This talk concerns the ribosome maturation factor RimM, from Bacteria, and a small helical binder designed against it.

Target, RimM: MRGPVAPMKLLLMGVVGKPHGLDGGCFVRPFNPDSPLWREGMRFETLTADRVGPGEPDTVEGPGSGHLTVEAVGMGAKERLLCMFREVPGRDAVEALRGTYLAIPLDSLPPADPDEFFFHEVKGWAVVDPTGAPLGTVLRVVETYAELLEVRPTRGGPSVLVPVVESLVTEIDRAGERIVVDPPEGLFP

Starting binder: MTSLEEFTAYVMYFKDNKIKPSDKDLARAVVMANQVLRDQGPGNEEIRDQVVEALRIMLELMQ

This is the structural model for those sequences.
């Protein structure tokens, strides 16, 4: 028996639902519907429902039992995605996969873009200018595809929308729970 | 013309001509978007949704 191997953690991304059509289309209930990871070429690990349980935690221990690769994804009905997977040729294959969870290894996320998953972390964080002066507080992430922050200004007034792009958001300080914004003139009151 | 009309025209210029916005073009769009929201006051969700959608268009064009 080889020595201990650290458990691999998988982030749950969704669950396969009912078939759509005869060519392997399926509805998927996403956990993070606005995640940019819902794209062509994304490779998910699969987990049977007994591996996840009814609580549907954010993460489970890996490895998964198989893989599905996104061939196409779009908006479905009633807050579902409509997915085609390269490995799923028809309706019968979708029925066999119904209730299967889709997950990704946490350590497979690109190091250059770890902030794609920060949207639940940043609520309540301080927003400051480059000198450290207060601009506001994050109310929420409004659009997770492009990551658009809604900020309550320190000086009051309506919320301010700030896209998370390097030209505006110059630093994300997780240790200090702060976001540094270099605001163009007129952005904040 | 209203701040919403100016903002909409600005965004549609990039979209209709398939122009990739620069960082400065985006910064201007963000200022204009927030000026629309200040002008309309709180609680106009339809205008807010339009502003968010227009910003999404700009961000997509930058990719």
């Amino acid at each position: 028996m080889r020595g201990p191997v650290a458990p691999m953690k998988l982030l749950l991304m969704g669950v396969v639902g009912k078939p759509h059509g005869l060519d392997g289309g399926c509805f998927v209930r996403p956990f993070n519907p606005d995640s940019p990871l819902w794209r062509e070429g994304m490779r998910f690990e699969t987990l049977t429902a007994d591996r996840v349980g009814p609580g549907e935690p954010d993460t489970v221990e890996g490895p998964g039992s198989g893989h599905l690769t996104v061939e196409a994804v779009g908006m479905g009905a009633k807050e579902r995605l409509l997915c085609m997977f390269r490995e799923v040729p028809g309706r019968d294959a979708v029925e066999a996969l119904r209730g299967t969870y889709l997950a990704i290894p946490l350590d497979s996320l690109p190091p250059a873009d770890p902030d794609e998953f920060f949207f639940h972390e940043v609520k309540g964080w301080a927003v400051v200018d480059p000198t450290g002066a207060p601009l506001g507080t994050v109310l929420r992430v409004v659009e997770t595809y492009a990551e658009l922050l809604e900020v309550r200004p320190t000086r009051g007034g309506p919320s301010v929308l700030v896209p998370v792009v390097e030209s505006l958001v110059t630093e994300i300080d997780r240790a200090g729970e702060r976001i540094v914004v270099d605001p163009p003139e007129g952005l904040f009151p | 013309m209203t701040s919403l009309e100016e903002f909409t025209a600005y965004v549609m210029y990039f979209k209709d001509n398939k122009i990739k916005p620069s960082d400065k073009d985006l910064a201007r769009a963000v200022v204009m978007a927030n000026q629309v929201l200040r002008d309309q006051g709180p609680g106009n969700e339809e205008i807010r949704d339009q502003v968010v959608e227009a910003l999404r268009i700009m961000l997509e064009l930058m990719q």

Every structure and every outcome described here was computed, with a model's own interface score standing in for binding; nothing was measured.

The first variant carried four mutations: V30Y, N34M, R38H and L55I. In the starting model, the binder's V30 lay against the target's P163 and L187. N34 touched V160, L161 and L187, and its side chain hydrogen-bonded to the backbone of L161. R38 rested on P158 and hydrogen-bonded to the backbone of G186 and L187, while L55 sat on L161. The variant was far inferior by the score, so the template stayed as it was. The model could not place it reliably, which leaves no new contacts to read. One likely contributor is N34M, since methionine's side chain cannot make asparagine's hydrogen bond, but four changes came together.

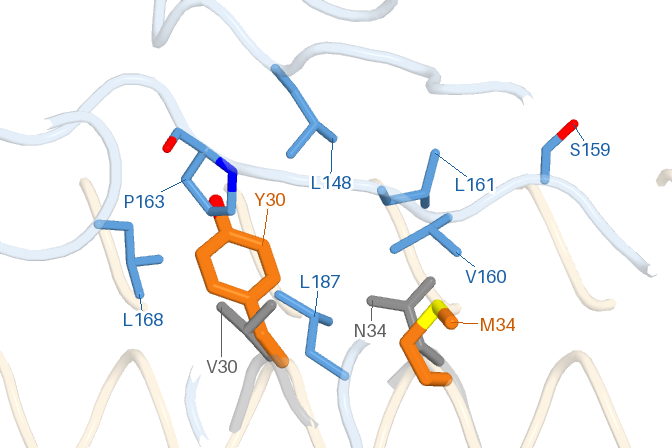
Close-up of N34M and V30Y laid onto the earlier design's pose, with the old side chains gray, the new ones orange and target residues L148, S159, V160, L161, P163, L168 and L187 blue. In every panel, a dashed line is a polar contact in that particular model; some don't hold up in repeat predictions, and the text doesn't count them.

Next came V31R, R38W, R48L and E60R. V31 had been in contact with the target's P184 and L187, and R38 held the contacts just described. R48 formed a salt bridge with E150 but also sat near R140, a like charge. E60 touched nothing on the target. This combination was predicted to be very harmful, and the template was kept. R31 still met P184 but lost L187, W38 kept P158 without the hydrogen bonds, and L48 made only marginal contact with R140 and L161. Placing a charged arginine where a small hydrophobic valine had been is a probable part of the cost.

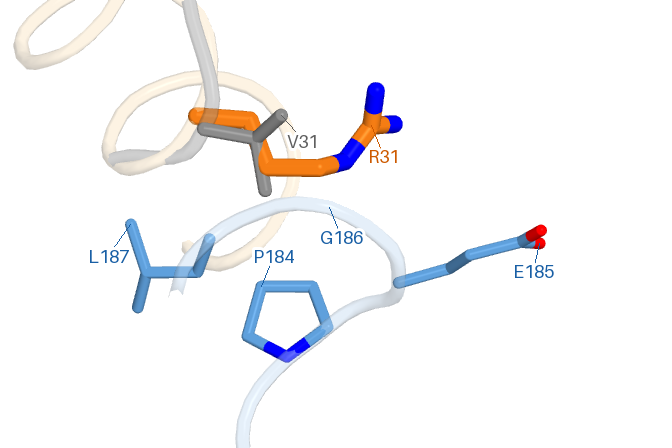
Close-up of V31R, with target residues P184, E185, G186 and L187.

The third variant paired P42F, in a loop, with M58F, on helix 3. Neither original residue had a steady contact with the target. The variant was superior by the score and became the new template, so F42 and F58 were carried forward. Neither phenylalanine gained a steady target contact either. The interface contacts therefore don't explain the gain; an effect within the binder itself is possible, but nothing here shows it.

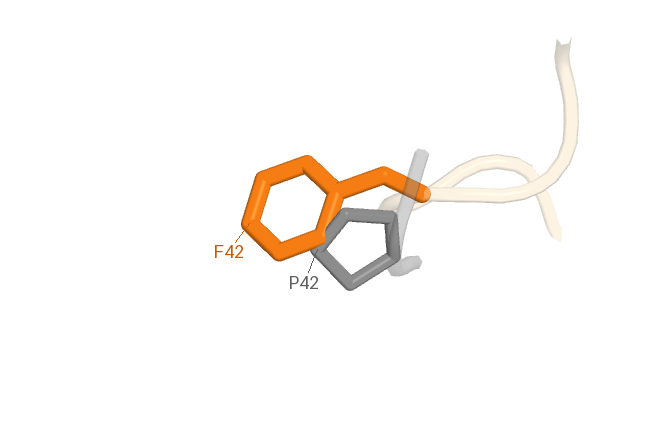
Close-up of P42F, with the old binder laid onto the new pose and no target residue close enough to be drawn.

On that template, E45K was combined with L55Y. E45 faced no target residue, whereas L55 now touched both L148 and L161. The modelled interaction became much weaker, and both mutations were dropped. K45 still touched nothing. Y55 kept L148, moved onto P163, and hydrogen-bonded through its side chain to the backbone of L161, while N34 lost its packing against L161. The new hydrogen bond evidently did not compensate. Tyrosine's extra bulk probably disturbed a site that had held leucine.

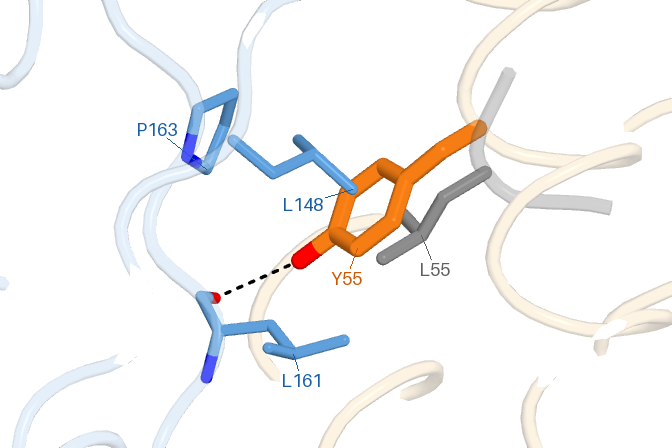
Close-up of L55Y, with target residues L148, L161 and P163.

V51L and E53K were tried together next. V51 had only grazed the target's L161, and E53 had no target contact. By the score this variant was inferior, though not drastically, and the template was unchanged. L51 lost even that slight touch, K53 remained free of the target, and the neighboring L55 no longer reached L148. The larger leucine may have shifted the helix a little, but the contacts give only a thin explanation.

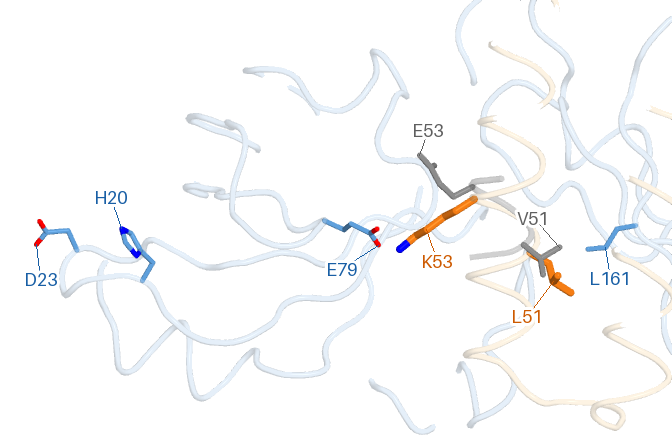
Close-up of E53K and V51L, with target residues H20, D23, E79 and L161.

Another four-part variant followed: N34I, E46D, D49S and V52M. N34 still had its packing against V160, L161 and L187 and its hydrogen bond to the backbone of L161. V52 rested on L148, while E46 and D49 were away from the target. The prediction was strongly harmful, and none of the four was kept. Once more the model offered no dependable placement. Isoleucine has no polar group with which to replace asparagine's hydrogen bond, a plausible part of the loss that this mixture cannot isolate.

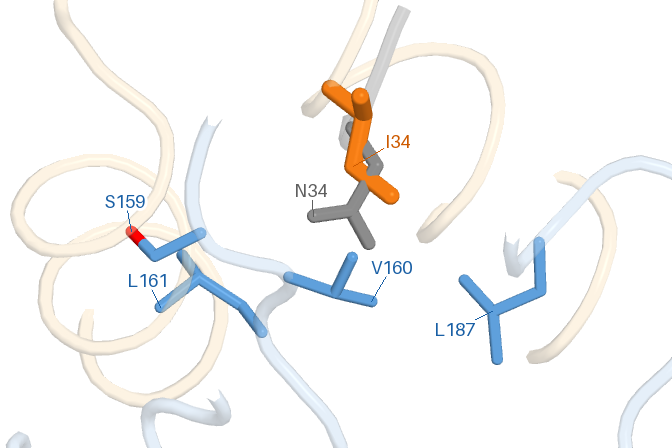
Close-up of N34I laid onto the earlier design's pose, with target residues S159, V160, L161 and L187.

The template then received A27K, R28E, A54Y and L59I. A27 had touched P184 and L59 had touched P163; R28 and A54 had no target contacts. This time the modelled interaction got stronger, and all four mutations entered the template. K27 reached S167 as well as P184, and I59 covered A146 as well as P163. E28 and Y54 still met nothing on the target. Lysine's longer side chain probably helped widen the contact at position 27, although the share owed to each mutation is unknown.

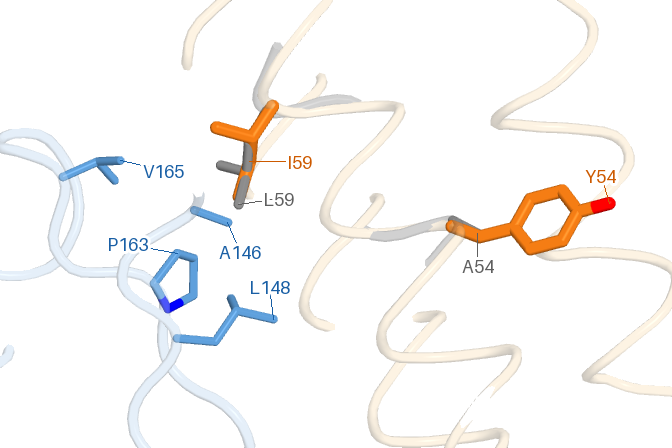
Close-up of L59I and A54Y, with target residues A146, L148, P163 and V165.

V51A and E60D made up the next variant. V51 was still only grazing L161, but in the new template E60 lay against the target's Y145. The pair was predicted to be harmful, and the template stood. A51 and D60 both ended without a steady target contact, and L55 lost its hold on L148 and L161. Aspartate is one carbon shorter than glutamate, which probably explains why Y145 was out of reach; whether that drove the score is less certain.

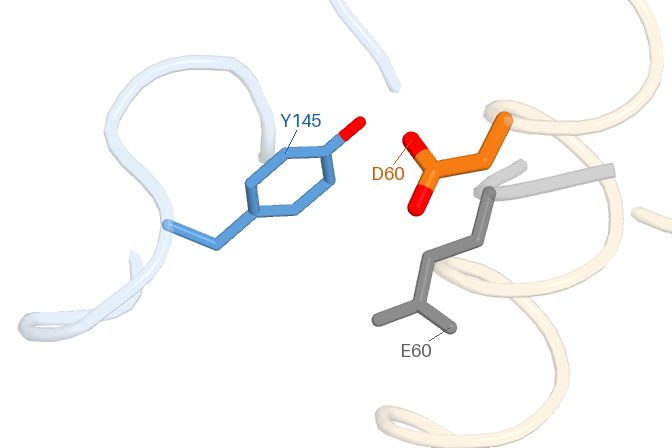
Close-up of E60D, with target residue Y145.

R38V was then joined to E60V. In this template R38 hydrogen-bonded to the backbone of G186, and E60 rested on Y145. The result was far inferior by the score, and both residues reverted. V38 only brushed P158, and V60 had no steady contact. Valine's side chain cannot hydrogen-bond, so losing the link to G186 is a reasonable suspect, with the change at position 60 as a second.

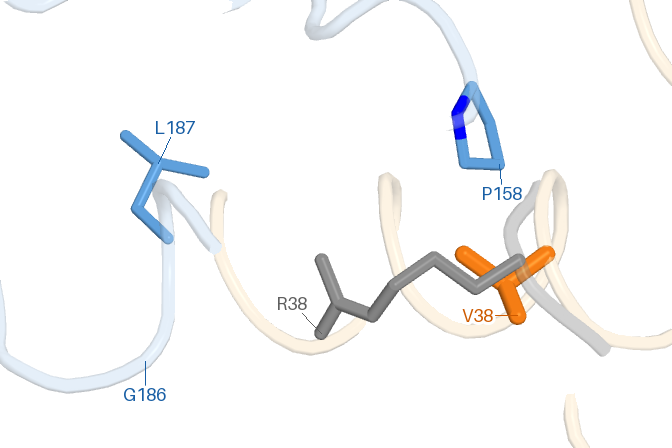
Close-up of R38V, with target residues P158, G186 and L187.

A broader variant brought L26Q, R38T, V51F and L55F. L26 had been packed against V165, R38 bonded to the G186 backbone, V51 skimmed L161, and L55 covered L148 and L161. The modelled interaction became much weaker, so nothing was carried over. Q26 exchanged V165 for a hydrogen bond to S167, T38 merely brushed P158, F51 filled in against L161, and F55 moved from L161 to P163. K27 even gained a salt bridge with D182, yet R48 lost its own with E150. Glutamine's polarity probably suits the greasy V165 poorly, but that is one candidate among several.

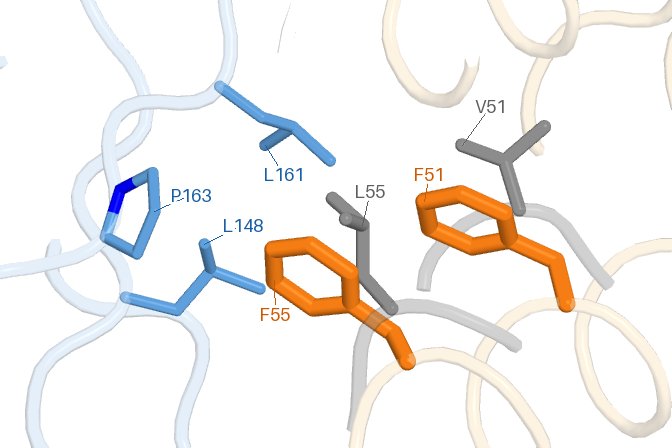
Close-up of L55F and V51F, with target residues L148, L161 and P163.

K27R, R38N, V52F and I59Y came next. K27 touched S167 and P184, R38 had its hydrogen bond to G186, V52 lay on E143, and I59 on A146 and P163. Despite a richer set of contacts, this variant was far inferior by the score, and the template was retained. R27 hydrogen-bonded to the backbone of S167, D182 and P183. F52 spread over V142, T144, L148 and L161, and Y59 added V165. N38, however, kept only packing against P158, and R48 lost its salt bridge. The large aromatics probably forced neighbors to shift, so more contact did not mean a better prediction.

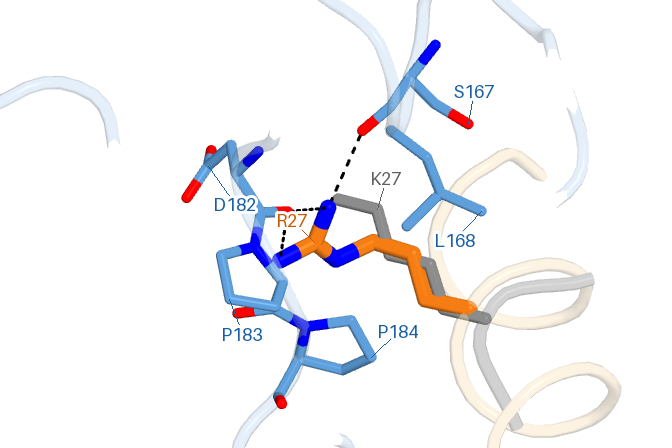
Close-up of K27R, with target residues S167, L168, D182, P183 and P184.

Helix 2 was then altered at four places: D23E, V31I, N34I and L37A. D23 had met S167, V31 had met P184, and L37 had met L161; N34 kept its familiar packing and hydrogen bond. The variant was predicted to be severely harmful, and the template was untouched. No reliable placement emerged, so the new contacts are unknown. L37A removes most of a hydrophobic side chain and N34I removes a hydrogen-bonding one; either could plausibly have contributed.

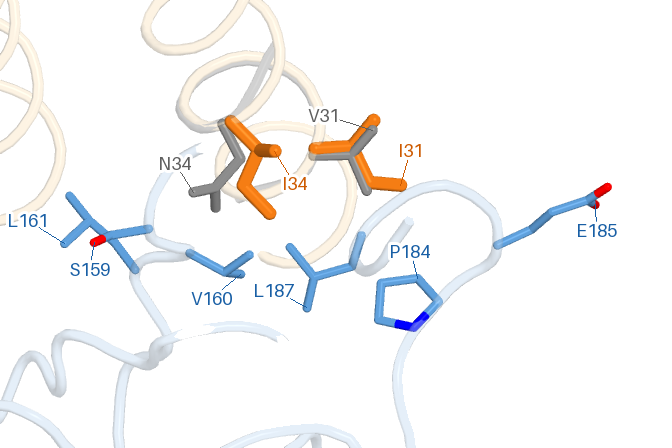
Close-up of N34I and V31I laid onto the earlier design's pose, with target residues S159, V160, L161, P184, E185 and L187.

The following variant had L26V, R38I, R48F and E60I. L26 lay on V165, R38 bonded to the G186 backbone, R48 paired with E150 near the like-charged R140, and E60 touched Y145. By the score it was inferior, and the template remained. V26 made only weak contact with V165 and S167, and I38 just grazed P158. F48 settled against V142 and L161, and I60 held on to Y145. Since two of the new residues found good hydrophobic partners, the loss more likely came from elsewhere, perhaps from R38's missing hydrogen bond.

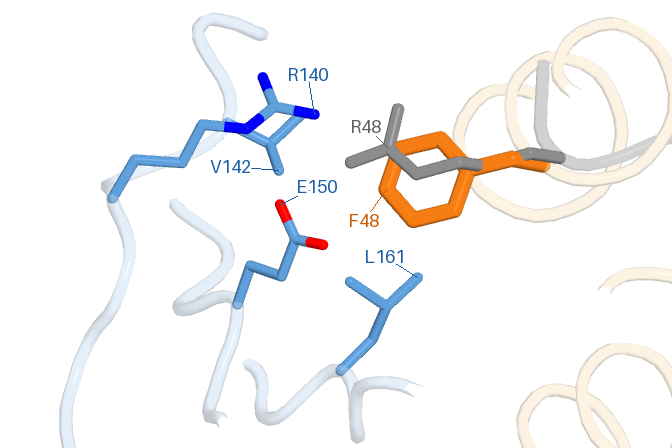
Close-up of R48F, with target residues R140, V142, E150 and L161.

R48T, R56E, I59G and Q63E were combined next. R48 had its salt bridge with E150, and R56 had one with E143 while also touching Y145. I59 covered A146 and P163, and Q63 just reached Y145. The variant was far inferior by the score, and all four were discarded. T48, G59 and E63 made no steady contact, and E56 kept only Y145. At position 56, a negative charge had been set near the negative E143, which probably hurt, alongside the side chain lost at I59.

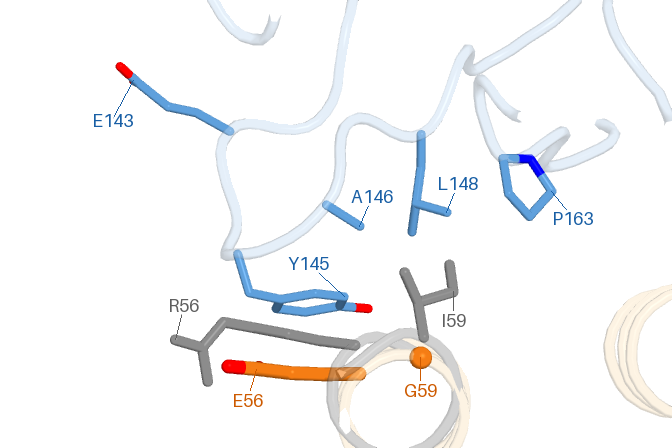
Close-up of R56E and I59G, with target residues E143, Y145, A146, L148 and P163.

A gentler-looking set followed: R48K, L55F, R56K and I59L. The original residues had the contacts just given, with L55 on L148 and L161. The prediction was nonetheless strongly harmful, and the template held. K48 preserved the salt bridge with E150, so that pairing cannot account for the drop. F55 again gave up L161 for P163, K56 lost its salt bridge with E143, and L59 kept P163 but not A146. The bulk of phenylalanine at position 55 is a likely contributor.

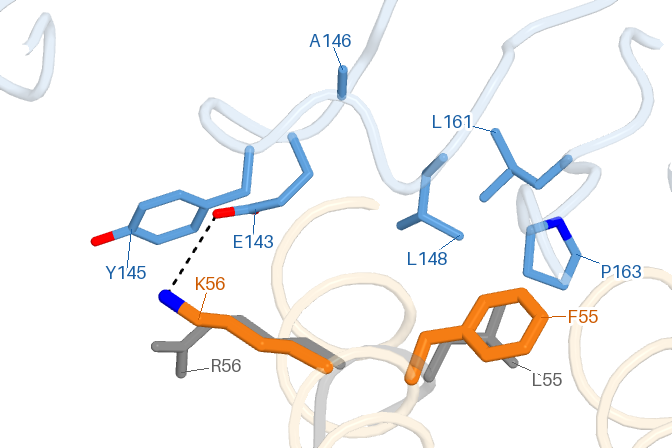
Close-up of L55F and R56K, with target residues E143, Y145, A146, L148, L161 and P163.

Then came F7L, Y10F, R48F and L55I. F7 and Y10, on helix 1, were away from the target. R48 had its salt bridge with E150 and its uneasy proximity to R140, and L55 covered L148 and L161. This variant was superior by the score, and all four mutations joined the template. F48 packed against L161, and I55 kept both of its leucine partners. V30 lost L187 and I59 lost P163, so the contacts were not uniformly better. Swapping a charge near R140 for a hydrophobic ring beside L161 may have helped, but helix 1 changed at the same time.

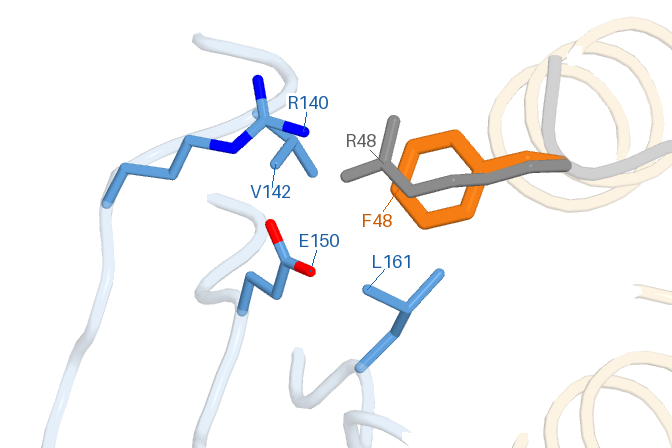
Close-up of R48F, with target residues R140, V142, E150 and L161.

That template was the best design overall, predicted to be far superior to the starting binder. It carries F7L, Y10F, A27K, R28E, P42F, R48F, A54Y, L55I, M58F and L59I.

Final binder: MTSLEELTAFVMYFKDNKIKPSDKDLKEAVVMANQVLRDQGFGNEEIFDQVVEYIRIFIELMQ

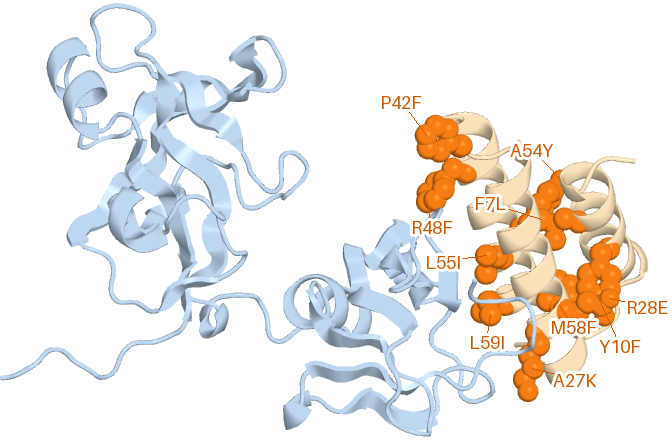
The whole final complex, with the target pale blue, the binder pale orange and the side chains that differ from the start shown as orange spheres.

What, then, does this target want? The predictions favor two binder helices laid over a largely hydrophobic surface. On helix 2, L26, V30, V31 and L37 meet V165, P163, L168, P184 and L161, and the modelled preference is for keeping these modest aliphatic side chains. Every replacement tried there sat in a losing variant, though always in company. N34 should stay a polar residue able to reach the backbone of L161: isoleucine and methionine both appeared only in variants that fared far worse. R38 is best left as arginine, because none of its six replacements kept the hydrogen bond to G186 and none was in a winning variant. A lysine at position 27, near S167 and P184, came in with a gain.

On helix 3, position 55 favors a leucine or isoleucine against L148 and L161; tyrosine and phenylalanine accompanied large losses each time. V52 is best kept small, and I59 fits beside A146. R56 suits the acidic E143, and E60 lies against Y145. Position 48 is less settled: phenylalanine was in one winning and one losing variant, so its value depends on its partners, and the salt bridge with E150 appears dispensable.

The things to avoid, as far as these predictions go, are bulky aromatics at 55, lost hydrogen bonding at 34 and 38, and a negative charge at 56. Changes away from the interface deserve attention too, since some accompanied gains that the contacts cannot explain. Most mutations were tested in groups, so these remain preferences to test, one position at a time.